# Shaping a minibinder against a Nocardia DUF1877 protein

Our target is a DUF1877 domain-containing protein from Nocardia, and the chain we use may be a single domain of it. The site brings together strands, helices and loops, with aromatic, aliphatic and acidic side chains close to one another.

Here is the target sequence: MDELVTFRESQFINFRDYEFDSGAHHLYRWIVIKTYDLAGAISDDKAIIAGVIGSVEYRDDYVGGGVDPNGNVHGPYWLTSISPACYLPRDGSTFRRVLDEWLGMGGVIPSGLRSVIDEALRPLYDPSISCYELPRLSESAINDYADIHSKYHEFLFISRNEKKAVLLVASDD

And here is the 72-residue minibinder we start from: MTLKEAFAEVAKKIKENPRLSGSPKRLVIMVLMLAKKKGVKTTAEEFMAESEKYIGPKETKKQEKIIRKKIQ

Predicted starting complex, target first:
Amino acid sequence: MDELVTFRESQFINFRDYEFDSGAHHLYRWIVIKTYDLAGAISDDKAIIAGVIGSVEYRDDYVGGGVDPNGNVHGPYWLTSISPACYLPRDGSTFRRVLDEWLGMGGVIPSGLRSVIDEALRPLYDPSISCYELPRLSESAINDYADIHSKYHEFLFISRNEKKAVLLVASDD
Amino acid sequence: MTLKEAFAEVAKKIKENPRLSGSPKRLVIMVLMLAKKKGVKTTAEEFMAESEKYIGPKETKKQEKIIRKKIQ
Repeated sequence: MDELVTFRESQFINFRDYEFDSGAHHLYRWIVIKTYDLAGAISDDKAIIAGVIGSVEYRDDYVGGGVDPNGNVHGPYWLTSISPACYLPRDGSTFRRVLDEWLGMGGVIPSGLRSVIDEALRPLYDPSISCYELPRLSESAINDYADIHSKYHEFLFISRNEKKAVLLVASDD
Repeated sequence: MTLKEAFAEVAKKIKENPRLSGSPKRLVIMVLMLAKKKGVKTTAEEFMAESEKYIGPKETKKQEKIIRKKIQ
């Protein structure tokens, strides 16, 4: 099958790489951003989401095993328990509120880290972009990897203007 | 596979892969999952003793609840 989505790049922002001021802490937080190119003009968001779910790069355990082409997990969830319907549409303010709250958990974010995060996220604030959230799934979908994360936030963005889909995971150890 | 071998294998994997560097909790969880996959029989006390060699007693104690939960 010719791909509706083509993986382009992954960005890993590791909070531990930055020096936090006294009274603040990285809390082992990280952000992984995976960017896909979209084929042609596609009207159906569910088809794009299905393409992302079906990609090799989606098979990432997010606990250090990495991408496994033969893997059966996506972060804290069994891959077989995820379908496009699991991704719920959200307005952009929801993404901003969730991310801002999560970023504030450890105190002041160092300016260098703030700059990297702001640059990575700026394209996602465009109101023309469709935003979907993967919420916490049912108990039967949850695998043993979930015990590693205190918070796990996942969003999928579809920008038809830029012809991109962006899978963002903001979590911790 | 022995418990000691499971810890050594995970520690080697983390050392060889910079994206695996993370919290002490990550090491403990990876060993628990490898032990489950390979059928390693152990007690929580044995697991914690071996864990102390890698992440120290303070960090191992922080993980006691999950270790006991997974090993039963």

Every structure here is a model, and every verdict comes from a computed assessment of the interface, with no affinity measured.

At the outset, a binder loop that includes Arg19 and Ser23 runs past the target's Phe12, Arg16 and Tyr28. The binder's second helix lies against the target's Val63, Tyr145, Ile148 and Asp173, and its fourth helix reaches Asp147. In each round we make a substitution in the running best and compare the two designs.

## Round 1: K70H

With K70H, in the binder's fourth helix, computed binding goes up sharply. Lys70 only grazes the target's Asp144 and Asp147. Histidine packs against Asp144 and Tyr145 and hydrogen-bonds to the Asp144 backbone, so a compact polar ring seems to fit here better than a flexible charge.

There are distant changes too. In the binder loop, the backbones of Pro18 and Leu20 now bond to the target's Asn14, and Arg19 bonds to Ser10, while Gly22 lets go of Arg16. The gain may therefore be shared across the interface. We carry K70H forward.

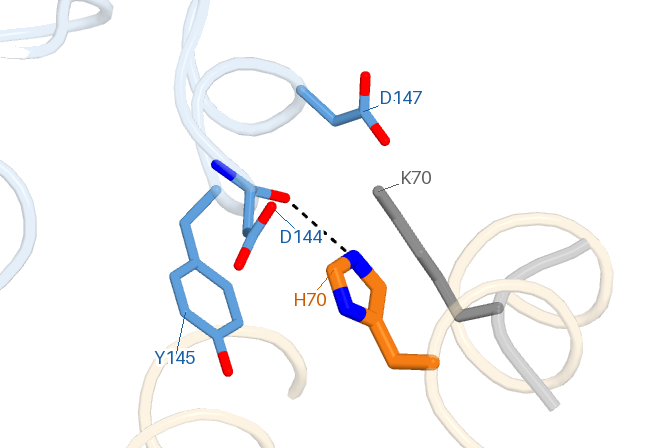
K70H beside the target's Asp144, Tyr145 and Asp147, with the old side chain gray, the new one orange and target residues blue. Here and below, any dashes link polar atoms that lie close in one sampled model; the text counts only contacts that most of the models share.

## Round 2: S21R

S21R, in the binder loop, gives a predicted loss. Ser21 bonds to the target's Arg16 through its backbone and also hydrogen-bonds to Asp173. Arginine gives these up for a backbone bond to Asn14 and a salt bridge with Asp17, but brings its positive charge close to Arg16. The loop's newly formed bonds to Asn14 and Ser10 disappear as well. The salt bridge apparently cannot pay for all this, and we keep serine.

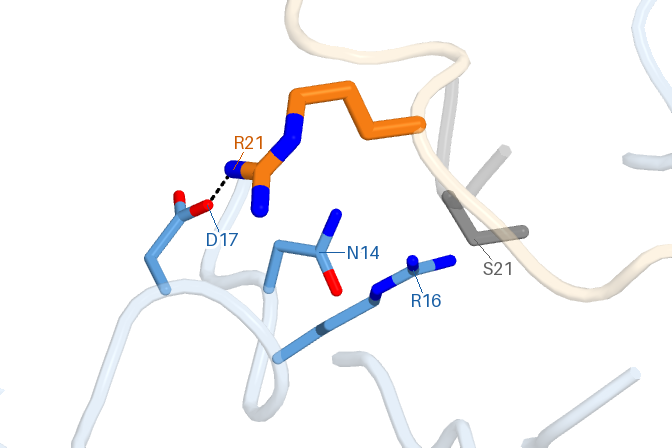
S21R with the target's Asn14, Arg16 and Asp17, the old binder laid onto the new pose.

## Round 3: R26F

R26F, in the second helix, is far inferior by the score. The binder's Arg26 hydrogen-bonds to the backbone of the target's Tyr62 and Val63, forms a salt bridge with Asp173, and packs on Val63 and Ile148. Phenylalanine keeps that hydrophobic packing but cannot make the polar bonds, and the binder shifts on the target. I infer that arginine's charged tip helps fix the pose.

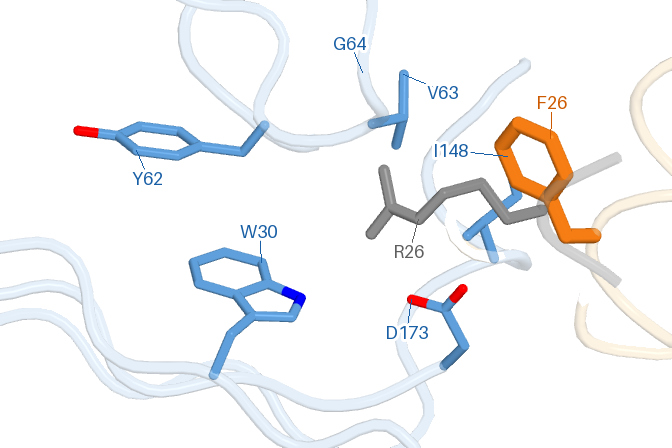
R26F among the target's Trp30, Tyr62, Val63, Gly64, Ile148 and Asp173.

## Round 4: I66K

Predicted affinity decreases with I66K, in the fourth helix. Ile66 packs against the target's Asp147, and lysine turns that contact into a salt bridge. However, the binder's Lys69 loses its own salt bridge to the same aspartate, while Lys25 and Ile29 also lose touch with it. The new lysine seems to displace an existing partner, so we retain isoleucine.

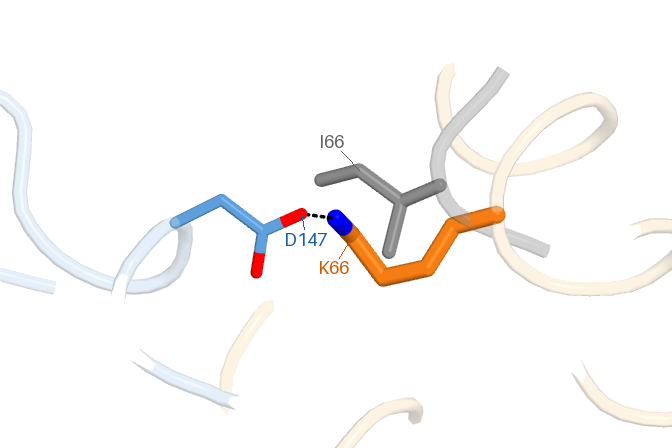
I66K next to the target's Asp147.

## Round 5: M30D

M30D is predicted to be severely damaging, and the model can no longer place the binder reliably. Met30, in the second helix, rests on the target's Val63 and Gly64. We have no new contacts to read, but a short, charged aspartate is plausibly a poor match for that nonpolar patch.

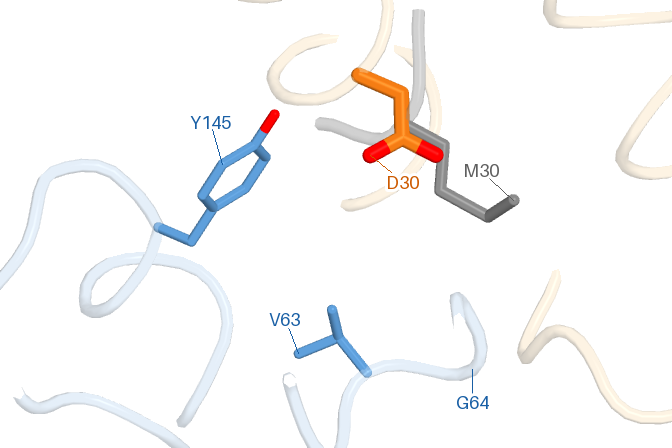
M30D with the target's Val63, Gly64 and Tyr145.

## Round 6: K25N

For K25N, also in the second helix, we see a large predicted loss. The binder's Lys25 packs along the target's Ile148 and Asp173 and hydrogen-bonds to Ser150 and the Asp147 backbone. Asparagine still touches Ile148 and bonds to its backbone, but loses the other partners. It is probably too short to span them, and it offers no positive charge to this acidic region.

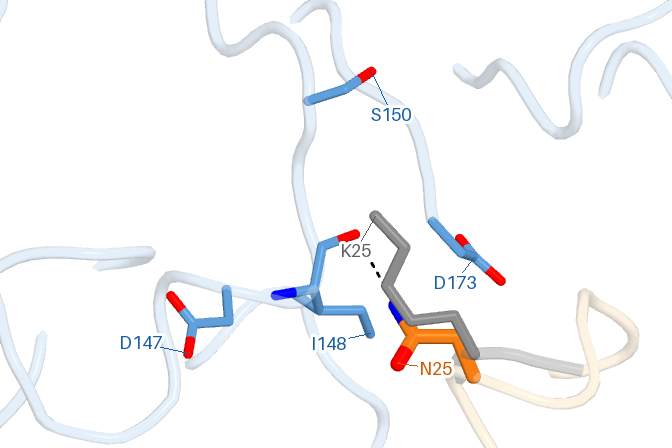
K25N among the target's Asp147, Ile148, Ser150 and Asp173.

## Round 7: R26P

Computed binding goes down steeply with R26P, leaving no dependable pose. Proline cannot supply arginine's bonds to the target's Tyr62, Val63 and Asp173. It also lacks a backbone amide hydrogen and may distort the binder's second helix, although we cannot separate these effects.

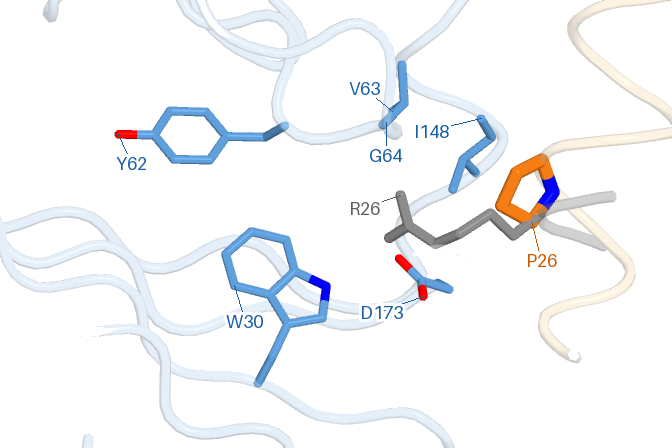
R26P with the target's Trp30, Tyr62, Val63, Gly64, Ile148 and Asp173.

## Round 8: S21A

S21A proves much inferior by the score. Alanine keeps the backbone bond to the target's Arg16, but without a hydroxyl it cannot bond to Asp173. Nearby, the binder's Pro18 releases Asn14, and Leu20 releases both Asn14 and Arg16. This suggests that the small hydroxyl helps hold the whole loop in position.

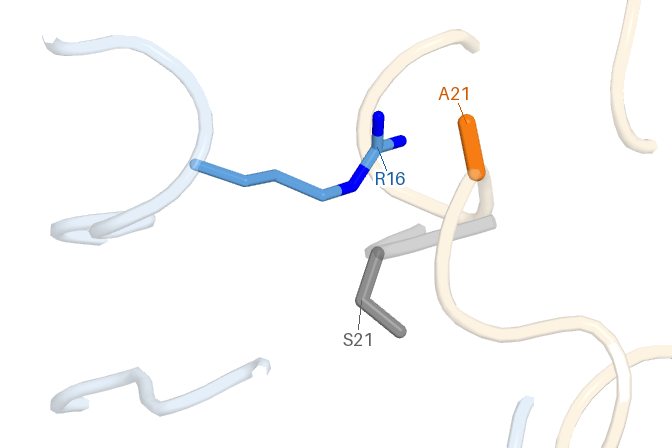
S21A beside the target's Arg16, the old binder laid onto the new pose.

## Round 9: K25I

K25I lowers predicted affinity. Isoleucine preserves lysine's packing on the target's Ile148 and Asp173, but the hydrogen bonds to Asp147 and Ser150 go, as do the binder loop's bonds to Asn14 and Ser10. The retained packing may be why it suffers less than asparagine. Together, the two variants suggest that this position needs both lysine's hydrocarbon stem and its amine.

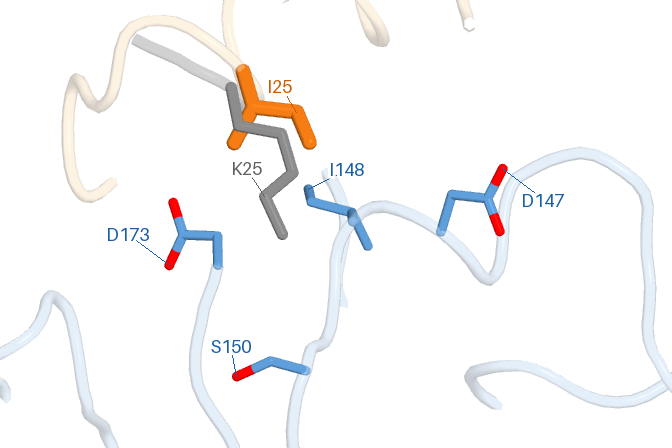
K25I among the target's Asp147, Ile148, Ser150 and Asp173.

## Round 10: R26W

The predicted loss from R26W is large. Tryptophan manages a hydrogen bond to the backbone of the target's Val63 and packs on Ile148, but loses the Tyr62 bond and the Asp173 salt bridge. Extra packing by the binder's Met30 and Met33 does not make up the difference. All three replacements for Arg26 lack its charge and branched hydrogen-bonding tip, which likely explains their shared result.

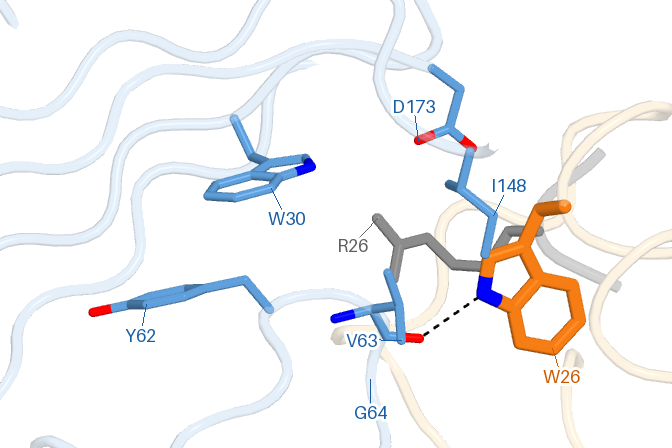
R26W among the target's Trp30, Tyr62, Val63, Gly64, Ile148 and Asp173.

## Round 11: S21E

S21E is predicted to be highly damaging. Glutamate packs on the target's Arg16 and forms a salt bridge with it, but serine's bond to Asp173 is gone, along with the binder loop's bonds to Asn14 and Ser10. Complementing a nearby charge seems to matter less here than keeping the loop seated.

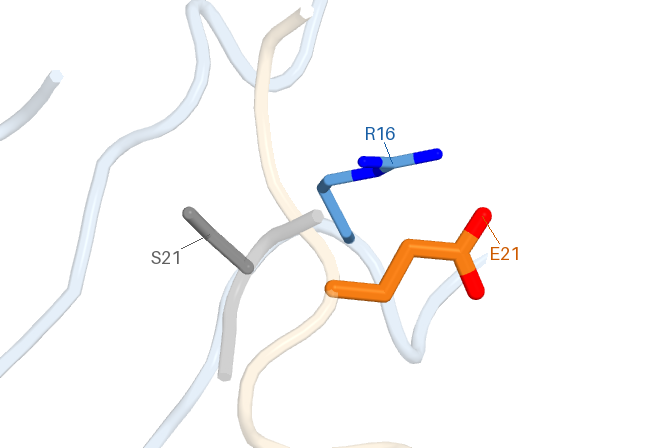
S21E beside the target's Arg16, the old binder laid onto the new pose.

## Round 12: S21Y

With S21Y, predicted affinity decreases substantially. Tyrosine packs on and hydrogen-bonds to the target's Arg16, while its backbone bonds to Asn14. It does have a hydroxyl, but at the far end of a bulky ring, and it makes no bond to Asp173. Again the binder's Pro18, Arg19 and Leu20 lose their bonds to Asn14 and Ser10, so the hydroxyl's placement appears to count.

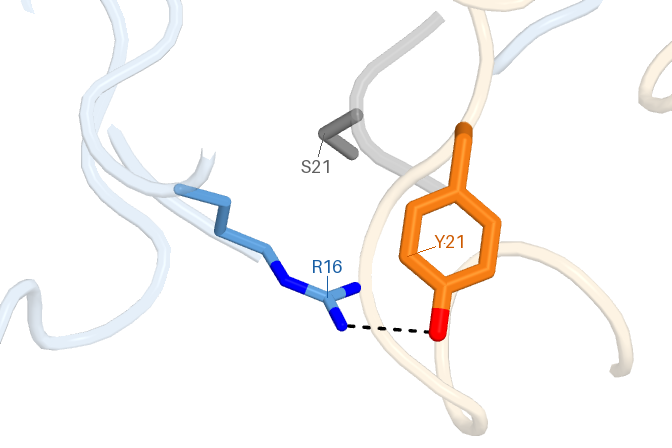
S21Y beside the target's Arg16, the old binder laid onto the new pose.

## Round 13: S21N

S21N is inferior by the score. Asparagine hydrogen-bonds to the target's Arg16 and, through its backbone, to Asn14. Though fairly small and polar, it too misses Asp173, and the binder's Pro18 and Leu20 lose their backbone bonds. The contacts do not clearly explain why asparagine and arginine cost less than alanine, glutamate and tyrosine.

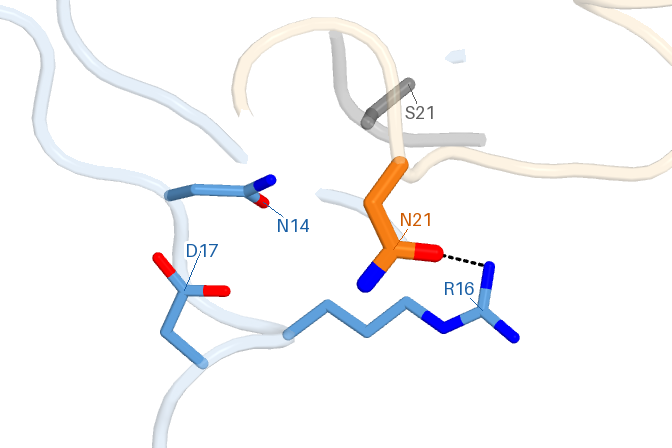
S21N with the target's Asn14, Arg16 and Asp17, the old binder laid onto the new pose.

## Round 14: S23Q

Computed binding goes far down with S23Q, and no trustworthy pose emerges. The binder's Ser23, just before the second helix, packs against the target's Tyr28 and Asp173 and hydrogen-bonds to the latter. Glutamine may simply be too long for that space, though without a pose this remains a guess.

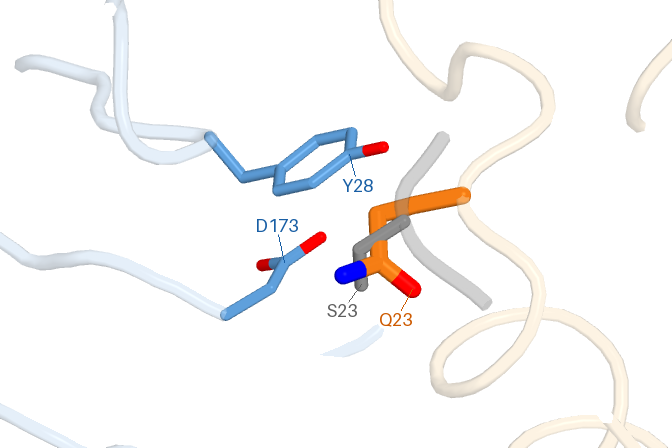
S23Q next to the target's Tyr28 and Asp173.

## Round 15: S21T

S21T brings a predicted gain. Threonine keeps serine's backbone bond to the target's Arg16 and its hydrogen bond to Asp173, and adds packing against Tyr28, Trp30 and Asp173. The binder loop's bonds to Asn14 and Ser10 survive. Elsewhere, the binder's Arg26 packs less on Asp173 while keeping that salt bridge, and Lys36 loses its salt bridge to Asp144.

Of the replacements tried here, only threonine leaves a hydroxyl where serine has it, and its extra methyl plausibly fills space beside the aromatic rings. We carry S21T forward.

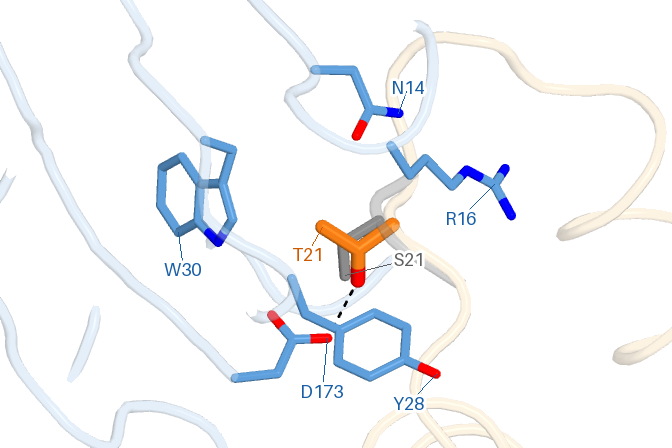
S21T among the target's Asn14, Arg16, Tyr28, Trp30 and Asp173.

## What this target wants

The best design overall carries S21T/K70H. It is far superior to the start by the score, and its interface is modelled with confidence.

Here is its sequence: MTLKEAFAEVAKKIKENPRLTGSPKRLVIMVLMLAKKKGVKTTAEEFMAESEKYIGPKETKKQEKIIRKHIQ

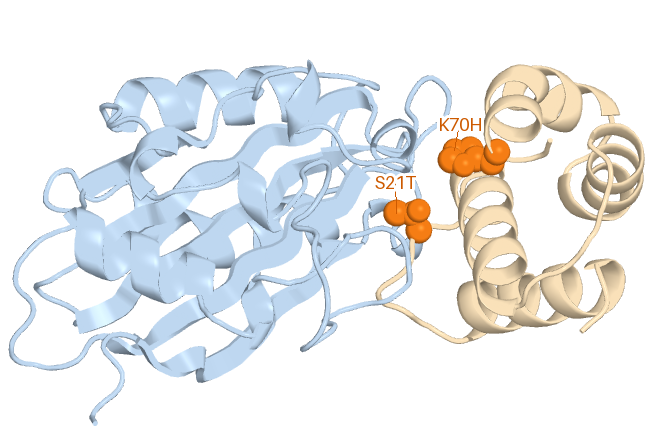
The final complex, with the target pale blue, the binder pale orange and the side chains changed by S21T/K70H as orange spheres.

The predictions favor a binder that surrounds the target's Asp173 with well-placed polar groups: threonine at binder position 21, serine at 23 and arginine at 26. That arginine also grips the backbone of the target's Tyr62 and Val63. Beside these, binder residues 18 to 20 should keep their hydrogen bonds to the target's Ser10, Asn14 and Arg16.

Along the second helix, the predictions favor lysine at 25, reaching the target's Asp147 and Ser150, and methionine at 30, against Val63 and Gly64. The binder's Ile29 and Met33 add packing on Tyr145, although neither is varied here. In the fourth helix, histidine at 70 suits the target's Asp144 and Tyr145, while isoleucine at 66 leaves Asp147 available to the binder's Lys69.

The models argue against aromatics or proline at 26, asparagine or isoleucine at 25, aspartate at 30, glutamine at 23, and anything at 21 that gives up the bond to Asp173. Be wary, too, of a new salt bridge that displaces existing contacts, because each one introduced at 21 or 66 comes with lower predicted binding.